Side-chain substitutions in a minibinder against a split barrel domain

The starting design is an 83-residue minibinder that lays its β-sheet against strands of the target, a general stress protein from Bacteroidota containing an FMN-binding split barrel domain. All structures and binding outcomes described here are computed, not measured.

Target sequence: MGQAQSPHKDLNGQEAIETIKKLTEKAGVCFFVTNIGKNAHSIPMSLQEVDEEGTLWFISSSESTHNENLAKDNTAQLYFLNNSSYEYVFIQGKAEVSKDRALIEKYYSHFADAWFDGKDDPRITVIGVKPDDGYYYETKDNKVFAMAKMVFAAVTGAKTEDGGVEGGLNV

Starting design: SRRLRIELPASASAEDMERRVRREVVRFLGSDDVHVQLSKFLPKDAPEPQLAVMIWLDGRVVAPAFVPPDAAGRFAFTITSDN

Backbone model:
Amino acid sequence: MGQAQSPHKDLNGQEAIETIKKLTEKAGVCFFVTNIGKNAHSIPMSLQEVDEEGTLWFISSSESTHNENLAKDNTAQLYFLNNSSYEYVFIQGKAEVSKDRALIEKYYSHFADAWFDGKDDPRITVIGVKPDDGYYYETKDNKVFAMAKMVFAAVTGAKTEDGGVEGGLNV
Amino acid sequence: SRRLRIELPASASAEDMERRVRREVVRFLGSDDVHVQLSKFLPKDAPEPQLAVMIWLDGRVVAPAFVPPDAAGRFAFTITSDN
């Protein structure tokens, strides 16, 4: 693990899950990255829930590139950015794509009607991402900073001195 | 460090924006190992679509951002390099 010049707090187990849930549900939308490597594919996706086991749930389509990619390599990377509060979370984990009716009915909402022909649309999939590890950044003070600098540090593993709290997430 | 400022009209397609950004970043860095993906999306409670910016350099993510349009109807962001 890297050593930070700012305050550093690694989180493990249930505390990591609680922090993941708090920060990711507040952000609401992530970059969902598949086909990890030189030609990775990224698309914005809305988080439906982080459950009690720490699984992050999404609604998607069997016709999407990211569903196709996950069939070949189930590794997913998620980047959640909340620029208003300067809270950033990176998660890497394993994704499972499912057409299980119970999961579809649990997570399908009327917002999905913009993309599907109702909850019985055969294209609907549910993606559960089980986190392996990650990194978070959370400010202690509600300060506004230049966006590019903060985002760059969260993604590259670079350390910054800005009064925030950062650390690893081990689930 | 060196900086590249990119300004894109919000009316351009994501595909056209991607081609332009990739060209500018390749020229700025002198590297062809640049991968760019841009998409427009409308966040909950936002008045206008934002640009989701994802750039990889040499296989590393270097500039993830959700960029709202400015008052002139453009998406503007900056990429920095230590070279």

On binder strand 2, H35 and Q37 follow the target segment from N39 to S42, while F41 rests against target V29 and P44. Binder strand 3 presents A52, M54 and W56, and strand 4 presents V61, P64 and F66. Together they cover a largely hydrophobic surface around target F31, Y79 and L81. Each mutant is made from, and compared with, the parent, meaning the best design so far. Substitutions are always in the binder.

1. The first mutant is S39->A + P64->L + F66->V. In the parent, S39 grazes target P44, P64 meets target F31 and V151, and F66 covers target V29, F31 and L81. The mutant is predicted to bind far more weakly and is dropped. In a shifted pose, A39 meets target P44 and L64 meets target F31, Y79 and L81, but V66 only brushes target L81 and N83. Losing the aromatic ring plausibly uncovers hydrophobic surface, although its share of the effect is not isolated.

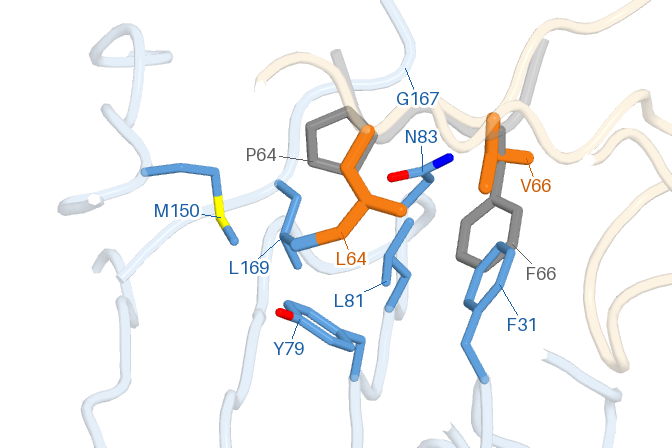
P64->L + F66->V near target F31, Y79 and L81, with the old binder laid onto the new pose (old side chains gray, new ones orange, target residues blue). Dashes in these pictures mark polar contacts in a single prediction; a bond that most other predictions lack is treated as absent in the text.

2. S39->F + M54->H + V61->I alters the serine near target P44, the methionine lying across target F31, S42 and Y79, and the valine beside target Y79. By the model, this mutant is much less likely to bind, and the parent stays. No reliable placement emerges. Crowding at position 39 or a polar ring at position 54 could each be responsible.

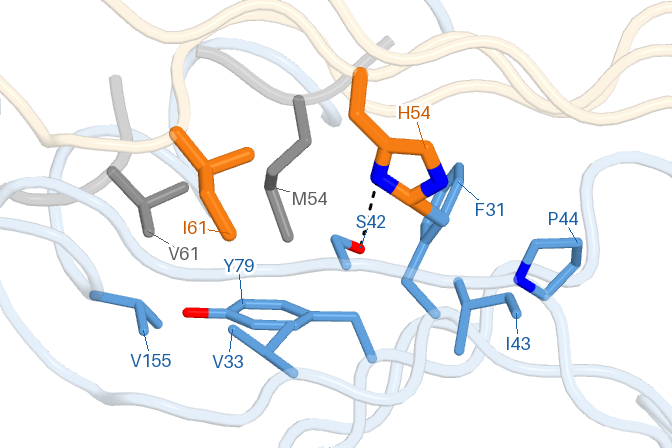
M54->H + V61->I with target F31, S42, P44 and Y79.

3. V62->I enlarges a residue that only skims target F152 and V155. The predicted effect is about neutral, and the substitution is not kept. The binder shifts, I62 lightly touches target L169, and binder F66 loses target L81. Position 62 seems too peripheral for an extra carbon to matter.

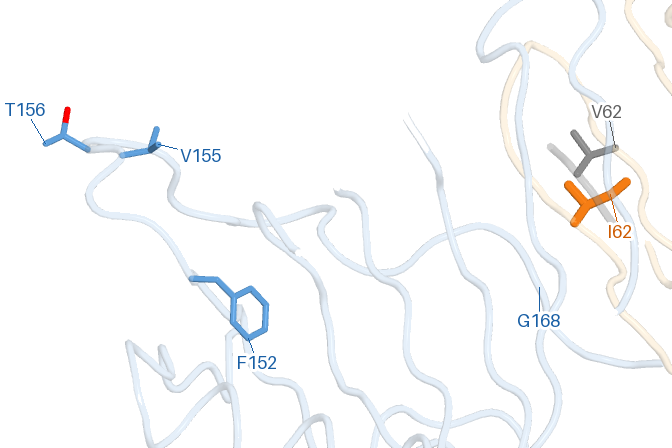
V62->I beside target F152, V155 and T156.

4. In D33->N + F41->Y + V67->I, the old aspartate grazes target K38, the phenylalanine rests on target V29 and P44, and the valine has no lasting contact. The modelled interaction gets weaker, so the parent is retained. Y41 keeps the ring's partners and hydrogen-bonds to target S46, while N33 and I67 make no steady contact. The pose shifts, bringing binder F66 onto target P44. These gains do not explain the decline, but they show that a new hydrogen bond need not improve a design.

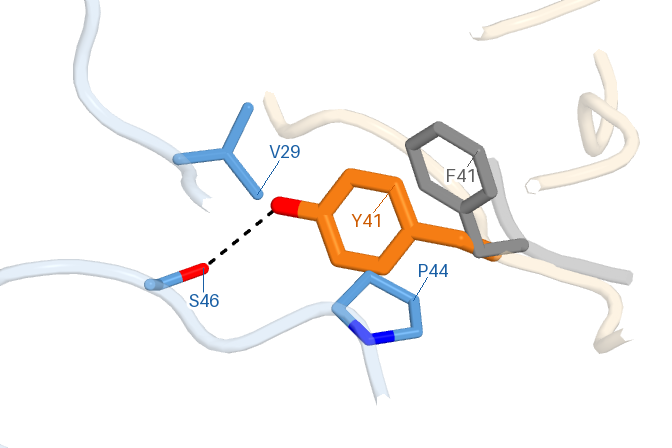
F41->Y with target V29, P44 and S46.

5. Next comes H35->R + S39->L + A52->N. Binder H35 lies against target N39 and hydrogen-bonds to the backbone of target A40, S39 borders target P44, and A52 meets target F31 and P44. The combination is predicted to impair binding severely and is discarded. The binder cannot be placed with confidence, perhaps because larger side chains crowd target P44 or because the histidine's hydrogen bond is lost.

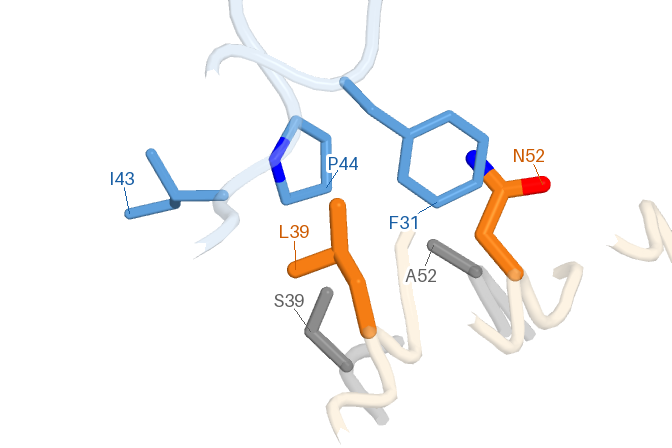
S39->L + A52->N laid onto the parent's pose, near target F31, I43 and P44.

6. A52->G removes the methyl group that contacts target F31 and P44. This mutant is predicted to bind more tightly and becomes the parent. G52 hardly reaches target F31, but the pose adjusts so that binder P64 gains target L81 and binder F66 gains target P44. The methyl probably acts as a spacer, and removing it lets neighbouring side chains settle against the target.

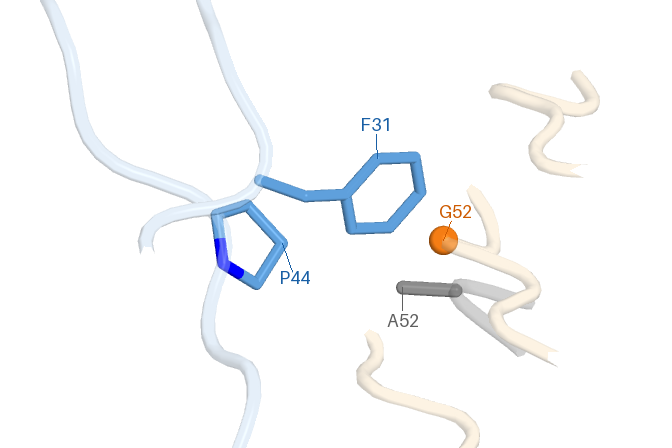
A52->G facing target F31 and P44.

7. T80->I replaces a strand 5 threonine that has no stable contact with the target. Predicted binding is essentially unchanged, and the parent stands. The pose moves and I80 brushes target V151 and V155, apparently burying too little surface to help.

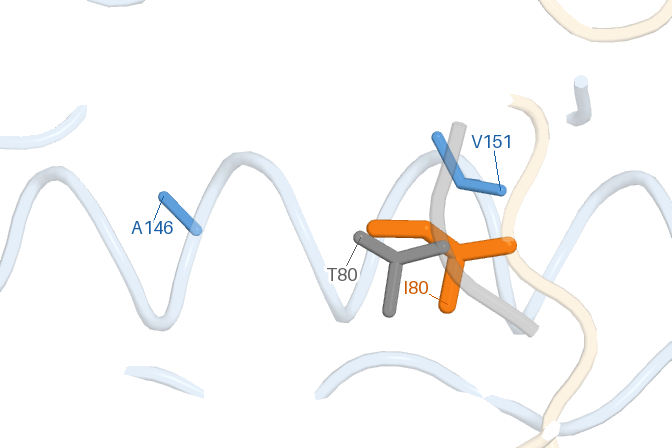
T80->I near target A146 and V151.

8. R60->E + V61->G changes an arginine at the fringe of target F152 and a valine now seated against target Y79 and V151. The predicted effect is strongly negative, and neither substitution is kept. Neither new residue holds a contact, and in the shifted pose binder K44 leaves target F111. Glycine removes hydrophobic packing and may loosen the strand, though the charge reversal could also contribute.

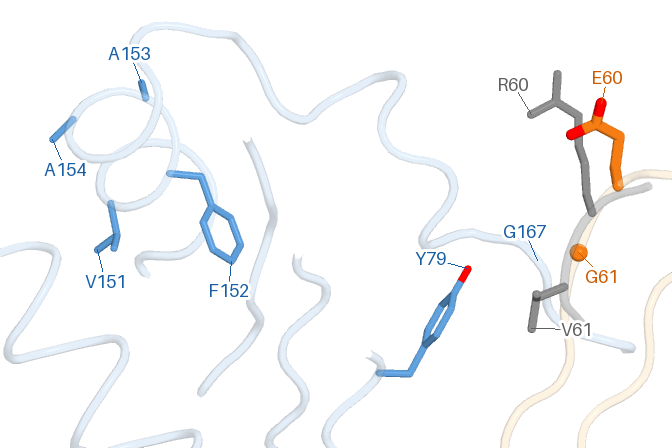
R60->E + V61->G with target Y79, V151 and F152.

9. F41->L + V61->L puts leucine in place of both the ring on target V29 and P44 and the valine on target Y79 and V151. The modelled interaction gets much weaker, leaving the parent in place. No dependable bound arrangement is found. Both sites remain hydrophobic, which suggests that shape matters at one or both.

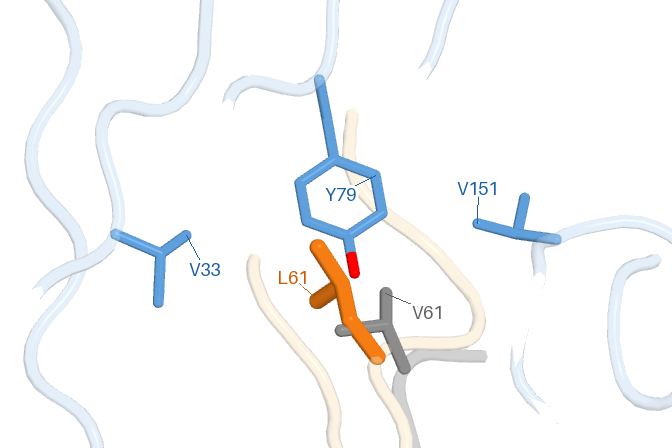
V61->L laid onto the parent's pose, beside target V33, Y79 and V151.

10. Q37->D affects a glutamine that lies along target H41 and hydrogen-bonds to the backbone of target S42. It is predicted to impair binding and is not adopted. D37 still makes that hydrogen bond and contacts target S42, but loses target H41. The shorter side chain probably cannot provide the same packing while holding the bond.

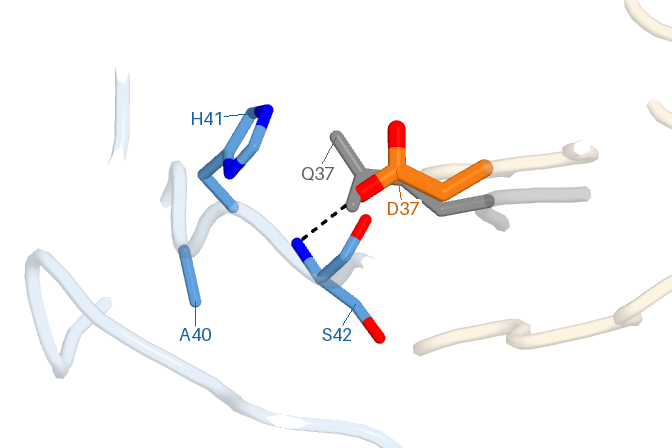
Q37->D alongside target A40, H41 and S42.

11. R3->Q + F41->L + P64->R involves an arginine without steady target contact, the ring on target V29 and P44, and the proline among target F31, L81 and V151. By the model, the mutant is far less likely to bind, and it is set aside. Its position on the target is uncertain. Burying a long, charged side chain at position 64 is likely to be costly, but the accompanying substitutions prevent a firm attribution.

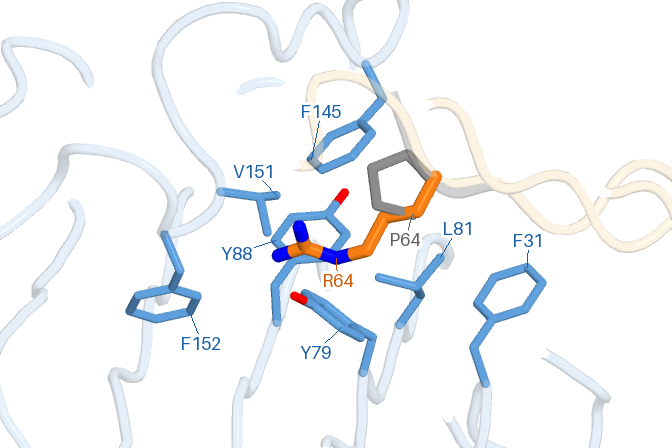
P64->R laid onto the parent's pose, among target F31, Y79, L81 and V151.

12. F41->L alone replaces the ring that contacts target V29 and P44. The mutant is predicted to bind much more weakly, so phenylalanine stays. L41 reaches the same partners, but the pose shifts, separating binder K44 from target F111 and binder F66 from target P44. The ring therefore seems to set the binder's orientation. This substitution could by itself account for much of the loss in mutants 9 and 11.

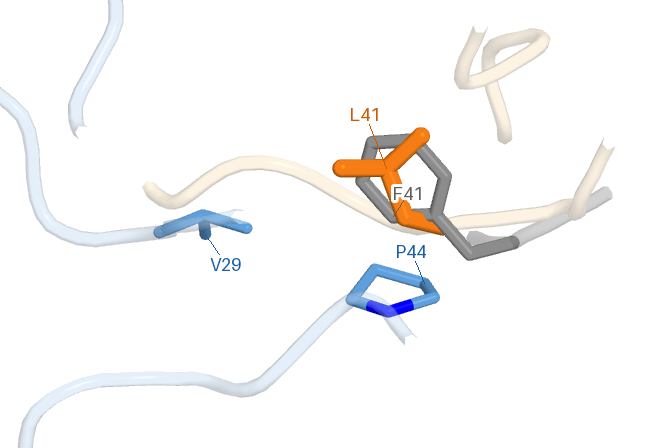
F41->L against target V29 and P44.

13. V62->I + A65->E changes two marginal residues, the valine now grazing target A148 and the alanine grazing target F31 and L81. The predicted effect is positive, and both substitutions pass into the parent. I62 has no persistent contact and E65 keeps only the alanine's faint ones, so the contacts do not explain the gain. The neutral result of mutant 3 hints at a role for E65, but it comes from a different parent.

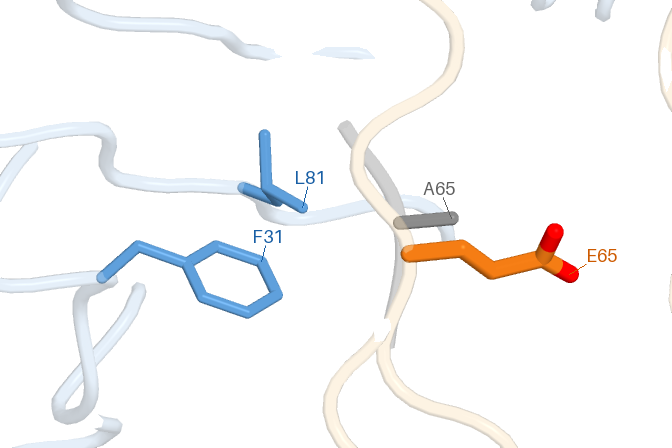
A65->E near target F31 and L81.

14. F41->L + L42->A + W56->R replaces the ring on target V29 and P44, a loop leucine with no regular contact, and the tryptophan covering target A40 and S42. The modelled interaction gets far weaker, and the parent is unchanged. No convincing complex is obtained. Since F41->L is already damaging in mutant 12, little can be inferred about the other two substitutions.

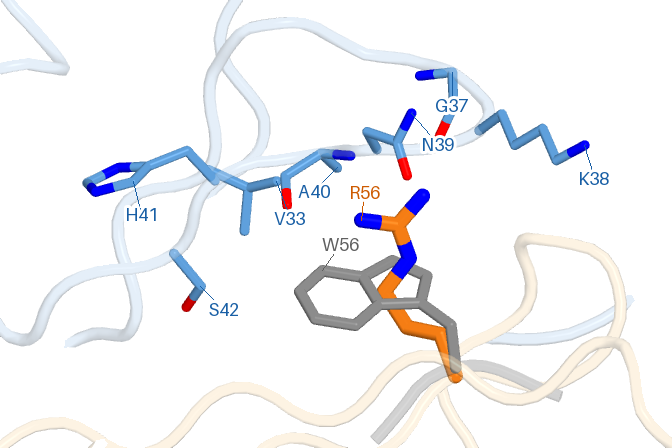
W56->R laid onto the parent's pose, near target V33, A40 and S42.

15. In Q37->E + P64->A + T80->I, the glutamine contacts target H41 and the backbone of target S42, the proline rests on target F31 and L81, and the threonine lacks a steady partner. The combination is predicted to improve binding and becomes the parent. E37 keeps the backbone hydrogen bond and lies against both target H41 and S42, A64 adds target F152, and I80 skims target A146. Binder M54 gains target V33, while binder W56 loses target S42. Glutamate preserves the reach that aspartate lacks, and alanine may suit a strand better than proline, but no substitution can be credited separately.

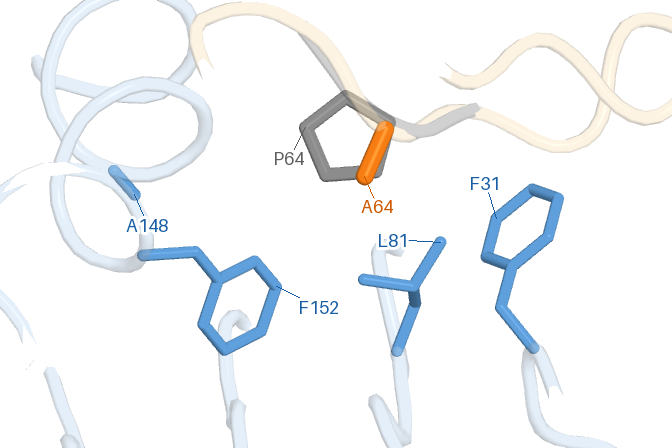
P64->A with target F31, L81 and F152.

16. H35->Y + M54->N alters the histidine that engages target N39 and the backbone of target A40, and the methionine spanning target F31, V33, S42 and Y79. The mutant is much less likely to bind, by the model, and is not carried forward. It finds no well-defined position. As in mutant 2, a polar residue at position 54 may suit the hydrophobic surface poorly, and tyrosine may also fail to reproduce the histidine's hydrogen bond.

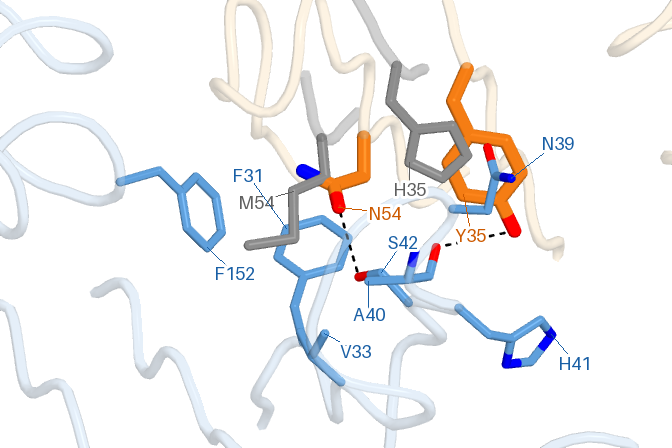
H35->Y + M54->N with target F31, V33, N39, A40 and S42.

The best design is mutant 15, which carries Q37->E + A52->G + V62->I + P64->A + A65->E + T80->I. It is predicted to bind far more tightly than the starting design, and its interface is modelled with confidence.

Final design: SRRLRIELPASASAEDMERRVRREVVRFLGSDDVHVELSKFLPKDAPEPQLGVMIWLDGRVIAAEFVPPDAAGRFAFTIISDN

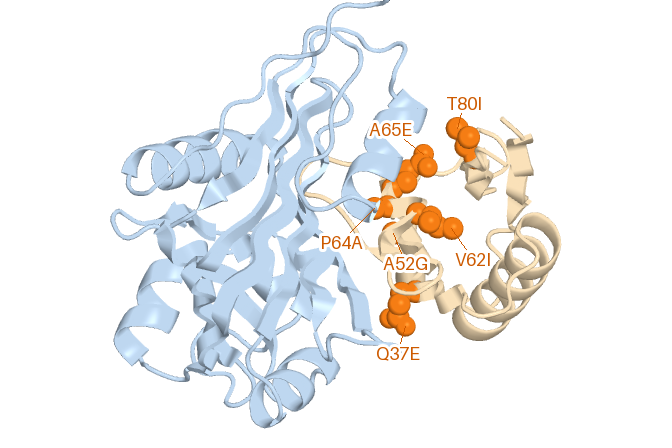
The final complex, with the target pale blue, the binder pale orange and side chains that differ from the start shown as orange spheres.

For this target, the predictions favor a close-fitting hydrophobic sheet with hydrogen bonds along one side. Binder F41 covers target V29 and P44, and leucine is a poor replacement for it. Binder F66 spreads over target V29, C30, F31, P44 and L81, binder M54 over target F31, V33, S42 and Y79, and binder V61 over target Y79 and F152. An aromatic ring, a flexible nonpolar chain and a compact branched one appear to suit these three sites respectively, although each is changed only in combination. Small residues are favored near target F31: glycine at binder position 52 and, less certainly, alanine at 64.

Along the polar side, binder H35 and E37 hydrogen-bond to the backbone of target A40 and S42 respectively, with binder W56 alongside, and position 37 appears to need the length of glutamine or glutamate. The predictions argue against shortening it or giving up the ring at 41. More tentatively, they disfavor bulk at binder positions 39, 52 and 64, polar residues at 54, and smaller side chains at 61 and 66.